# Fitting a minibinder to a Marinovum algicola nuclease

How does a small protein hold a surface that is both charged and oily? This site on a nuclease from Marinovum algicola is largely helical, with a cluster of arginines and a patch of aromatic and aliphatic side chains. A binder must compensate any charges it shields from water while fitting the nonpolar surface.

Target sequence: MNARKTILMTALTLCAGLPVAAAETLRGEIWAYVHPDDGYAEALDSVRVADQRVRLANIDNVQMSDRDARRALRAIDNSIGGKPAVCRITHIDGKGRLNGTCKIGQWDVGDILVKAGYAFHR

Starting binder, 74 residues: SELEKKAEKLSPDDAFDLMPDLDKEYDKILAEGKLEDDTLEKNHDEIAGMVIAYAIGSATKKQLKKKLKKFLYG

Structure prediction before any mutation:
Amino acid sequence: MNARKTILMTALTLCAGLPVAAAETLRGEIWAYVHPDDGYAEALDSVRVADQRVRLANIDNVQMSDRDARRALRAIDNSIGGKPAVCRITHIDGKGRLNGTCKIGQWDVGDILVKAGYAFHR
Amino acid sequence: SELEKKAEKLSPDDAFDLMPDLDKEYDKILAEGKLEDDTLEKNHDEIAGMVIAYAIGSATKKQLKKKLKKFLYG
């Protein structure tokens, strides 16, 4: 088990001389982001892809109660949860958080959230 | 109901237009008080998710209509 993970990490390291596109692209199952230390309303600007938080750079938060935000996060999981997503990481902010945009098929996830009423476009 | 008629004619491109109508209907069903609040809340969250799934091509209109009936009458 650990040897496979080490080989994968070593292979990515050996490719460090390649363009950073592989290091800036995150692929995996998408889920709503929930963390005990963050309020649900603050979590709505983010998703979890490949078990990592991605803050969606193309949206801003809607003012809503934590209860309404929790319900929105459930609707997100009920609609897009578990689907394969591709995120392009545009930067890492001063707190080490990945920021970028994510797609499911041809849909931008930030656009989905805005159309659902859970976010504003930035 | 009017929402079921709307859903029958609803294309994926216009699916998000249903969201405000669902919110209004949630308030109506809550005020009627005939369903447990937690059950209504769950049903509302599920239909909201189904609308999104329909809009992005992950669910069929048949699935949308079935979930809508659960929200309206369950």

All structures and binding effects here are computed, and none of these binders has been made or tested. Residues mentioned with numbers up to 58 belong to the binder, and those from 67 upward to the target. Each mutant is built from, and compared with, the best design so far.

## p.Tyr26Leu + p.Asp45Pro

Binder Tyr26, in helix 2, rests against target Arg71, while Asp45, in helix 3, forms salt bridges with Arg71 and Arg74. What do leucine and proline do here?

Predicted binding is much weaker, and no reliable complex emerges. Proline removes the charge and probably distorts the helix, though losing the ring may also matter.

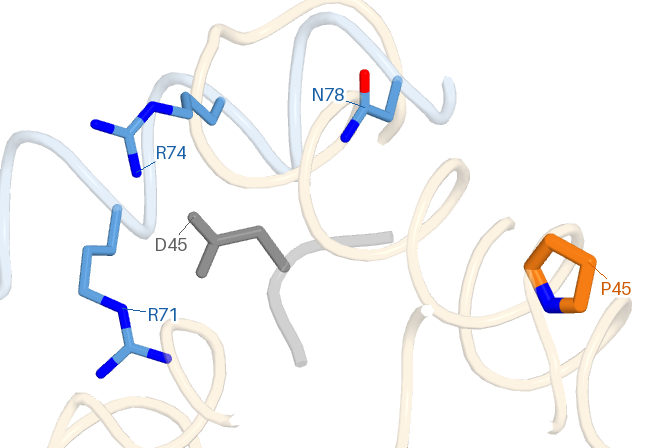
p.Asp45Pro laid onto the earlier pose, with the old side chain gray, the new one orange, and target Arg71, Arg74 and Asn78 blue. The close-ups each come from a single predicted structure, whose polar contacts are dashed; the discussion ignores those that don't recur across predictions.

## p.Tyr26Trp + p.Gly49Arg

Tyr26 meets Arg71, and Gly49 in helix 3 grazes target Ala75, Asn78 and Ser79. How do larger residues fare?

Computed binding goes down sharply, leaving the binder's placement uncertain. The new arginine may crowd the target helix and add positive charge to an already positive surface.

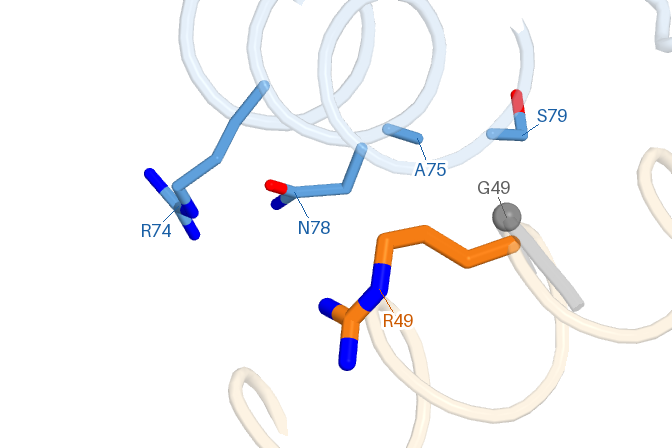
p.Gly49Arg with target Arg74, Ala75, Asn78 and Ser79.

## p.Glu41His + p.Ile56Thr

In helix 3, Glu41 pairs with target Arg67, Arg71 and Arg74, and Ile56 lies against Trp107 and Ile112. What follows from swapping both?

The pair is predicted to be very damaging, with no dependable binding geometry. Charge pairing and nonpolar contact probably suffer together.

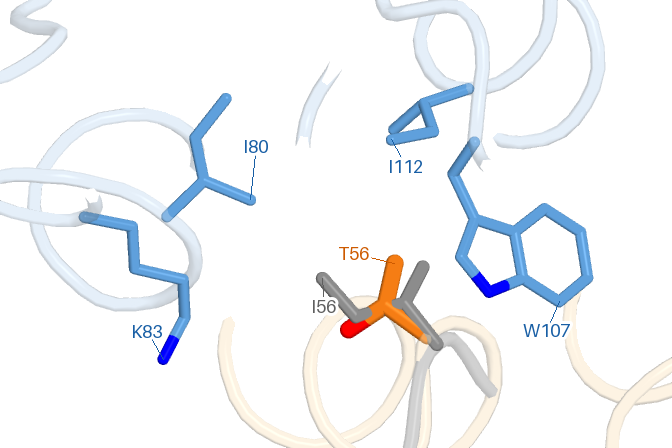
p.Ile56Thr with target Ile80, Lys83, Trp107 and Ile112.

## p.Asp45Glu + p.Ile52Leu

Asp45 bridges two arginines, and Ile52 in helix 3 touches target Ser79 and Ala116. Can close chemical relatives stand in?

This is a far poorer predicted binder, with no trustworthy pose. Charge and hydrophobicity are preserved, which suggests that length or branching matters at one or both positions.

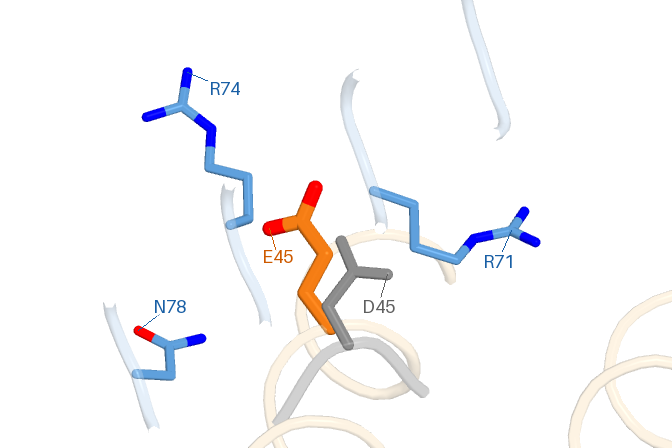
p.Asp45Glu with target Arg71, Arg74 and Asn78.

## p.Gly49Ser + p.Ile56Leu

Gly49 skims the target helix, and Ile56 contacts Trp107 and Ile112. What do serine and leucine bring?

Predicted binding is far weaker, and the complex is uncertain. Even serine may crowd position 49, or leucine may fit the nonpolar patch less well.

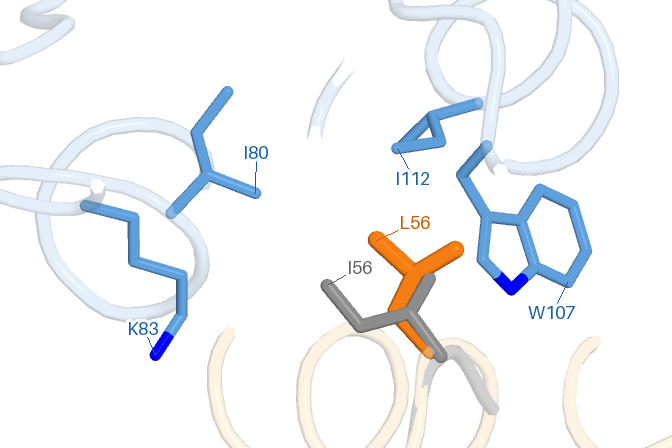
p.Ile56Leu laid onto the earlier pose, with target Ile80, Lys83, Trp107 and Ile112.

## p.Glu46Asp + p.Ile56Leu

What if the same leucine comes with a shorter acid in place of Glu46, a helix 3 residue that brushes target Asn78?

Computed binding again falls steeply, with no reliable pose. Suspicion rests on the shared leucine, although aspartate also favors helices less than glutamate does.

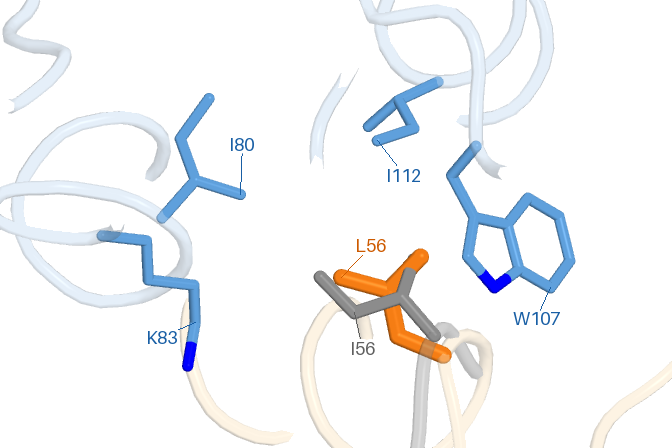
p.Ile56Leu with target Ile80, Lys83, Trp107 and Ile112.

## p.Met19Pro + p.Ile56Val

Met19 in helix 2 leans on target Ala116, and Ile56 on Trp107 and Ile112. How do proline and valine compare?

They are predicted to impair binding severely, and no clear complex forms. Proline may disrupt helix 2, while valine offers less nonpolar surface.

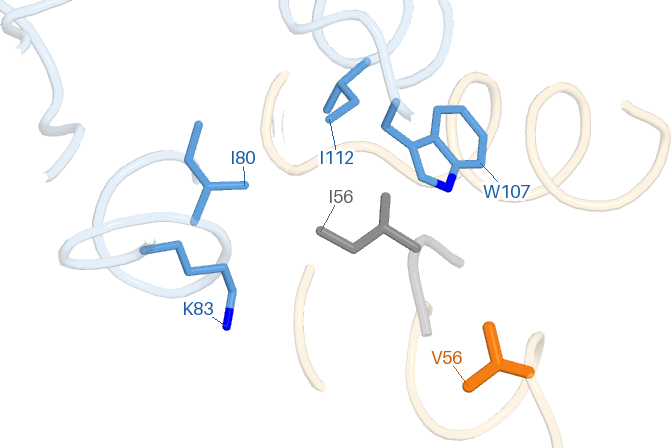
p.Ile56Val laid onto the earlier pose, with target Ile80, Lys83, Trp107 and Ile112.

## p.Phe16Leu + p.Glu41Leu

Phe16 in helix 2 covers target Trp107, Lys115 and Ala116, while Glu41 pairs with three arginines. Does leucine suit these positions?

Predicted binding is much weaker, with no settled placement. Leucine cannot form salt bridges and probably covers less than the ring.

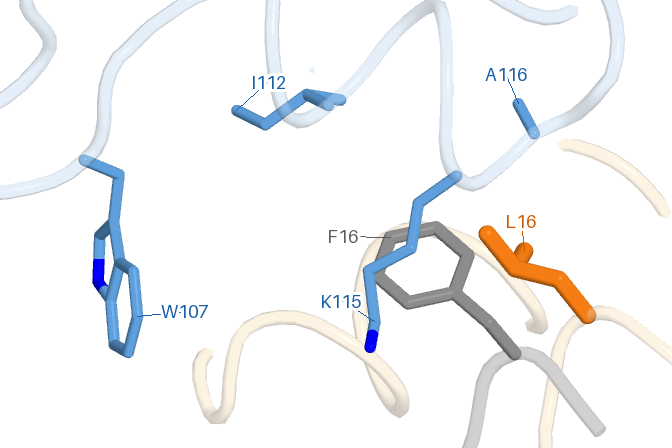
p.Phe16Leu with target Trp107, Ile112, Lys115 and Ala116.

## p.Ala48Ile + p.Ile56Phe

Ala48 in helix 3 just reaches target Ala75 and Tyr118, and Ile56 meets Trp107 and Ile112. What does added bulk do?

Computed binding drops greatly, and the pose is unreliable. Either larger residue could hold helix 3 away from the target.

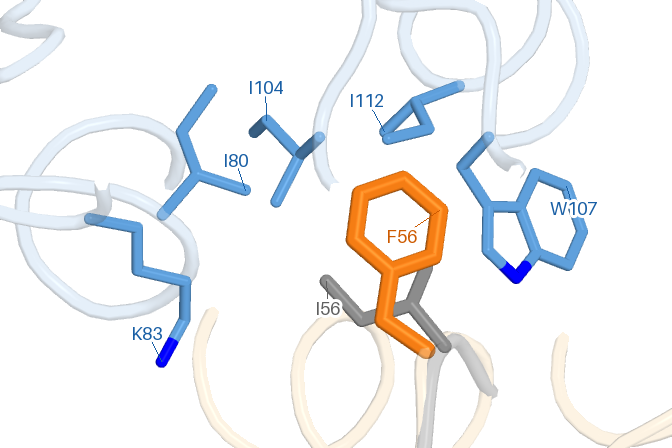
p.Ile56Phe laid onto the earlier pose, with target Ile80, Ile104, Trp107 and Ile112.

## p.Met19Glu + p.Glu46Leu

Met19 rests on Ala116, and Glu46 grazes Asn78. What happens when the first gains a charge and the second loses one?

Predicted binding is weaker. Glu19 hardly reaches Ala116, and Leu46 stays marginal. The Ile56 backbone gains a hydrogen bond to Trp107, but the Glu41–Arg71 salt bridge and Ser58–Lys83 hydrogen bond disappear. A carboxylate is probably a poor partner for alanine's methyl group.

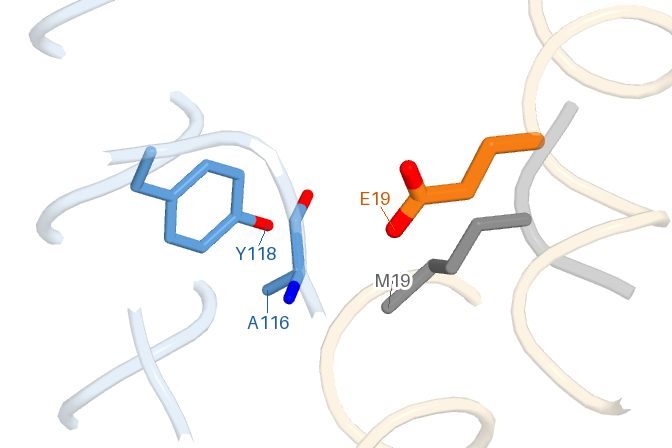
p.Met19Glu with target Ala116 and Tyr118.

## p.Phe16Glu + p.Asp45Glu

Phe16 touches Trp107, Lys115 and Ala116, and Asp45 pairs with Arg71 and Arg74. How does glutamate serve at both?

The swaps are predicted to be highly damaging, leaving no credible pose. Any attraction to Lys115 may not repay the lost ring, and Glu45 now features in two large losses.

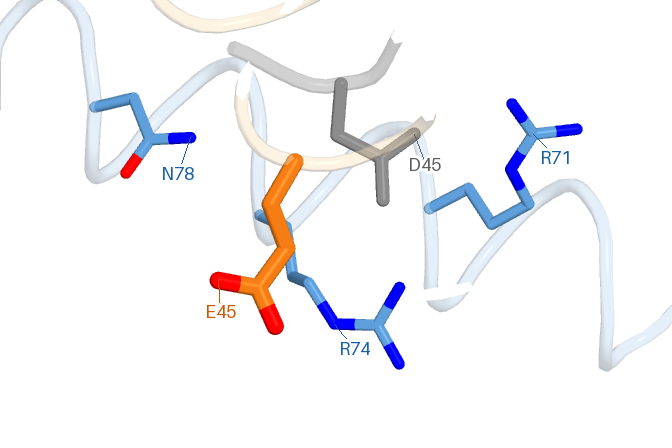
p.Asp45Glu laid onto the earlier pose, with target Arg71, Arg74 and Asn78.

## p.Ile52Met + p.Ser58Tyr

Ile52 contacts Ser79 and Ala116, and Ser58, in a loop, hydrogen-bonds to target Lys83. What comes of longer side chains?

The mutant is a poorer predicted binder. Met52 adds contacts with Ile76 and Tyr118, and Tyr58 trades the hydrogen bond for packing against Lys83 and Ile104. Ala53 and the Ile56 backbone also gain partners, so the contacts do not readily explain the decline.

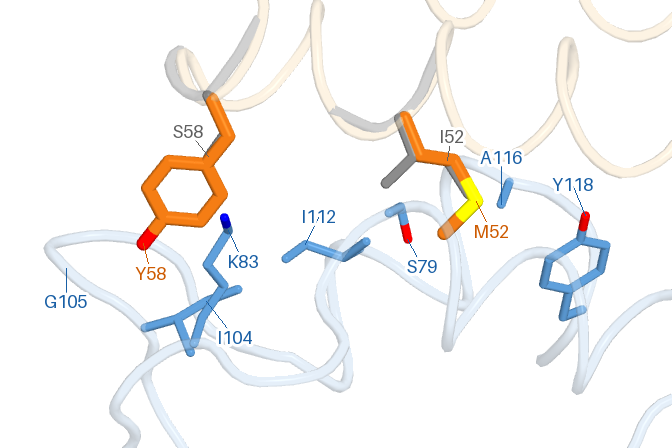
p.Ile52Met + p.Ser58Tyr with target Ser79, Lys83, Ile104, Ala116 and Tyr118.

## p.Asp45Ile + p.Ile52Tyr

What if isoleucine replaces the acid facing Arg71 and Arg74, and tyrosine replaces the isoleucine on Ser79 and Ala116?

Computed binding goes far down, and the binder shifts. Ile45 now meets Asn78, Tyr52 lies against Ile80, Lys83 and Ile104, and Glu41 loses its bridge to Arg67. A new Asp14–Lys115 salt bridge apparently cannot offset the lost arginine pairing.

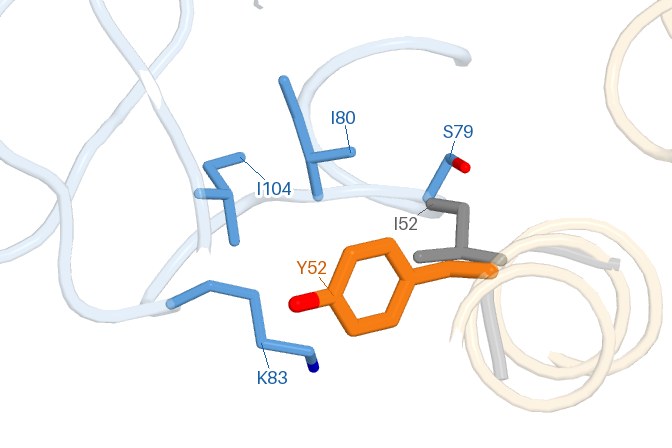
p.Ile52Tyr with the old binder laid onto the new pose, beside target Ser79, Ile80, Lys83 and Ile104.

## p.Asp17Gly + p.Asp27Glu

Neither Asp17 nor Asp27, both in helix 2, touches the target consistently. Does swapping them matter?

Predicted binding is stronger, and both swaps are carried forward. Neither new residue makes a lasting contact, and the Ser58–Lys83 hydrogen bond is lost, so the contacts leave this gain unexplained.

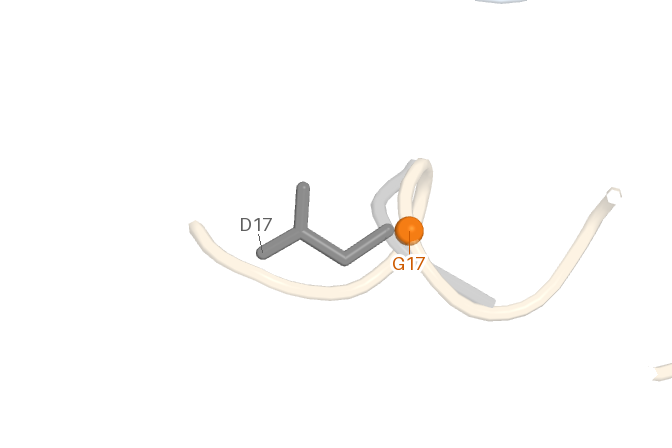
p.Asp17Gly, with no target residue close enough to draw.

## p.Asp45Met + p.Ala55Leu

In the best design so far, Asp45 bridges Arg71 and Arg74 and has a backbone hydrogen bond with Asn78. Ala55 in helix 3 brushes Trp107. How do larger, nonpolar residues fare?

They are predicted to impair binding greatly, and no reliable pose remains. Losing the salt bridges is a likely cause, though Leu55 may also crowd the tryptophan.

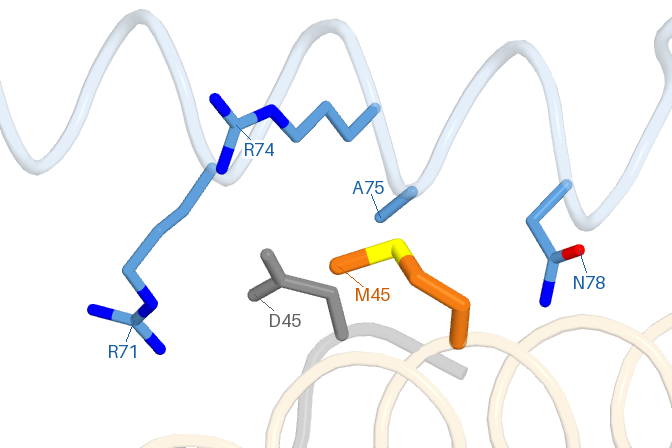
p.Asp45Met with target Arg71, Arg74, Ala75 and Asn78.

## p.Tyr26Phe + p.His44Ser

Tyr26 hydrogen-bonds to Arg67 and rests on Arg71, while His44 in helix 3 hydrogen-bonds to Arg71. What does trimming both do?

Computed binding goes up, and this becomes the best design so far. Phe26 lies against both arginines, and Ser44 keeps the bond to Arg71. Glu27 takes over the Arg67 salt bridge from Glu41, Met19 reaches Tyr118, and Ser58 regains Lys83. Smaller neighbors may let the arginines settle more favorably, but neither swap can be credited alone.

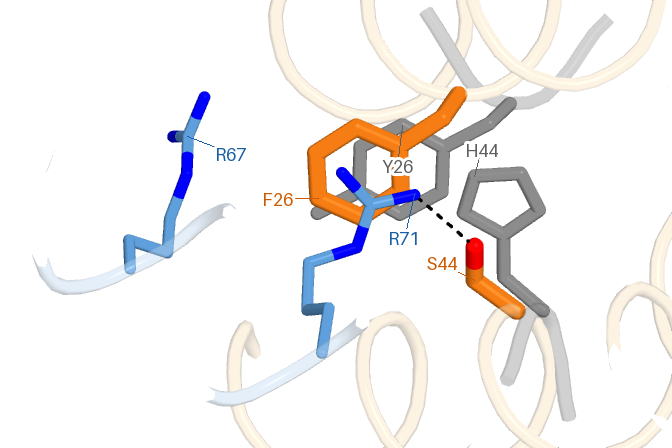
p.Tyr26Phe + p.His44Ser with target Arg67 and Arg71.

## p.Ile56Met + p.Ser58Gln

Ile56 touches Trp107 and Ile112, and Ser58 bonds to Lys83. What do longer, flexible replacements offer?

Predicted binding is much weaker. Met56 adds Ile80, Gln58 keeps the Lys83 bond, and Asp23 pairs with Arg71. However, Phe16 loses Trp107 and Asp45 loses its bridge to Arg71, which may outweigh those additions.

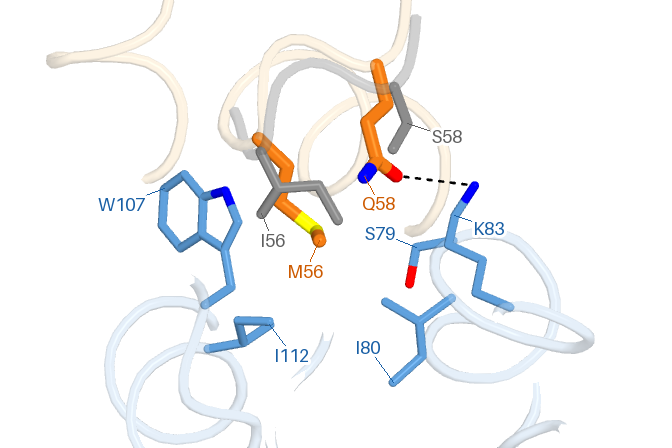
p.Ile56Met + p.Ser58Gln with target Ser79, Ile80, Lys83, Trp107 and Ile112.

## p.Met19Ile + p.Ile56Met

Met19 spans Ala116 and Tyr118, and Ile56 spans Trp107 and Ile112. Can they trade side chains?

The exchange is predicted to be damaging. Met56 adds Ile80 and Ile104, and Glu41 regains its Arg67 bridge, but Ile19 misses Tyr118 and Asp45 loses its backbone bond with Asn78. Methionine's reach may be more useful at position 19.

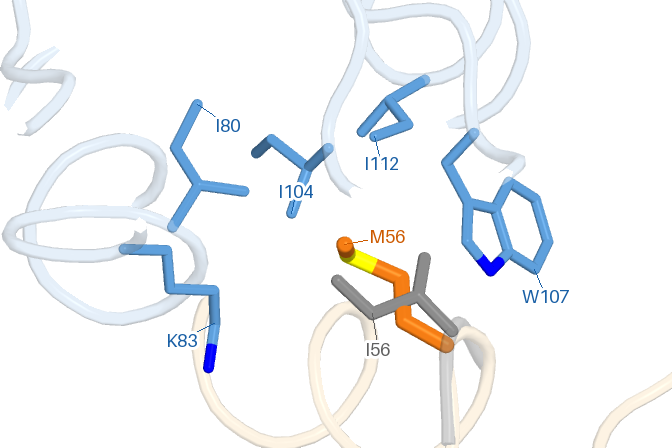
p.Ile56Met with target Ile80, Lys83, Ile104, Trp107 and Ile112.

## p.Asp23Asn + p.Ile56Met

Asp23 in helix 2 grazes Arg71. What if it becomes neutral while methionine replaces Ile56 against Trp107 and Ile112?

Computed binding goes down. Asn23 remains marginal and Met56 again adds Ile80 and Ile104, but the Phe16–Trp107, Ile52–Tyr118 and Ser58–Lys83 contacts vanish. All three Met56 mutants lose contacts elsewhere, suggesting that it unsettles the fit, although it is never tried alone.

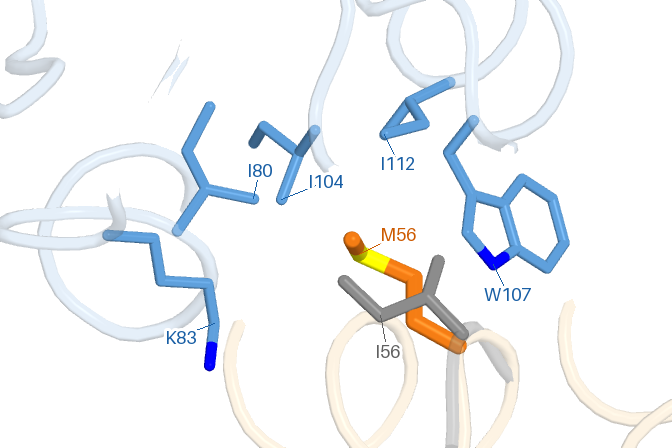
p.Ile56Met with target Ile80, Lys83, Ile104, Trp107 and Ile112.

## What the target wants from a binder

The best design overall carries p.Asp17Gly + p.Tyr26Phe + p.Asp27Glu + p.His44Ser. Its predicted binding is much stronger than the starting design's, and its interface is modelled with confidence.

Final sequence: SELEKKAEKLSPDDAFGLMPDLDKEFEKILAEGKLEDDTLEKNSDEIAGMVIAYAIGSATKKQLKKKLKKFLYG

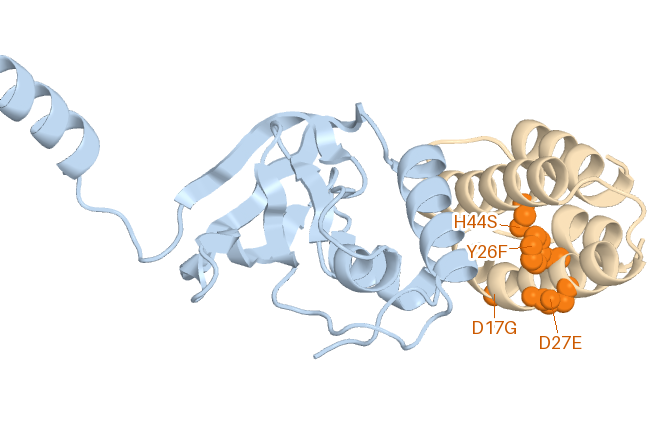
The final complex, with the target pale blue, the binder pale orange, and side chains that differ from the start as orange spheres.

At the arginine cluster, the predictions favor well-placed acids: binder Asp45 for target Arg71 and Arg74, Glu41 for Arg70 and Arg74, and Glu27 for Arg67, despite nearby target Asp68. Beside them, Phe26 offers a flat ring and Ser44 a small hydrogen-bonding group.

On the nonpolar patch, they favor aromatic Phe16 over Trp107, Lys115 and Ala116, flexible Met19 and branched Ile52 against Ala116 and Tyr118, and Ile56 against Trp107 and Ile112. Small, polar Ser58 meets Lys83 at the edge.

The predictions argue against prolines in these helices, acids at positions 16 and 19, extra bulk at 48, 49 and 55, and replacing Asp45, Ile52 or Ile56 even with close relatives. Because every swap comes with a partner, these preferences are inferences. Overall, preserving the fit across both patches appears to count for more than adding contacts at one position.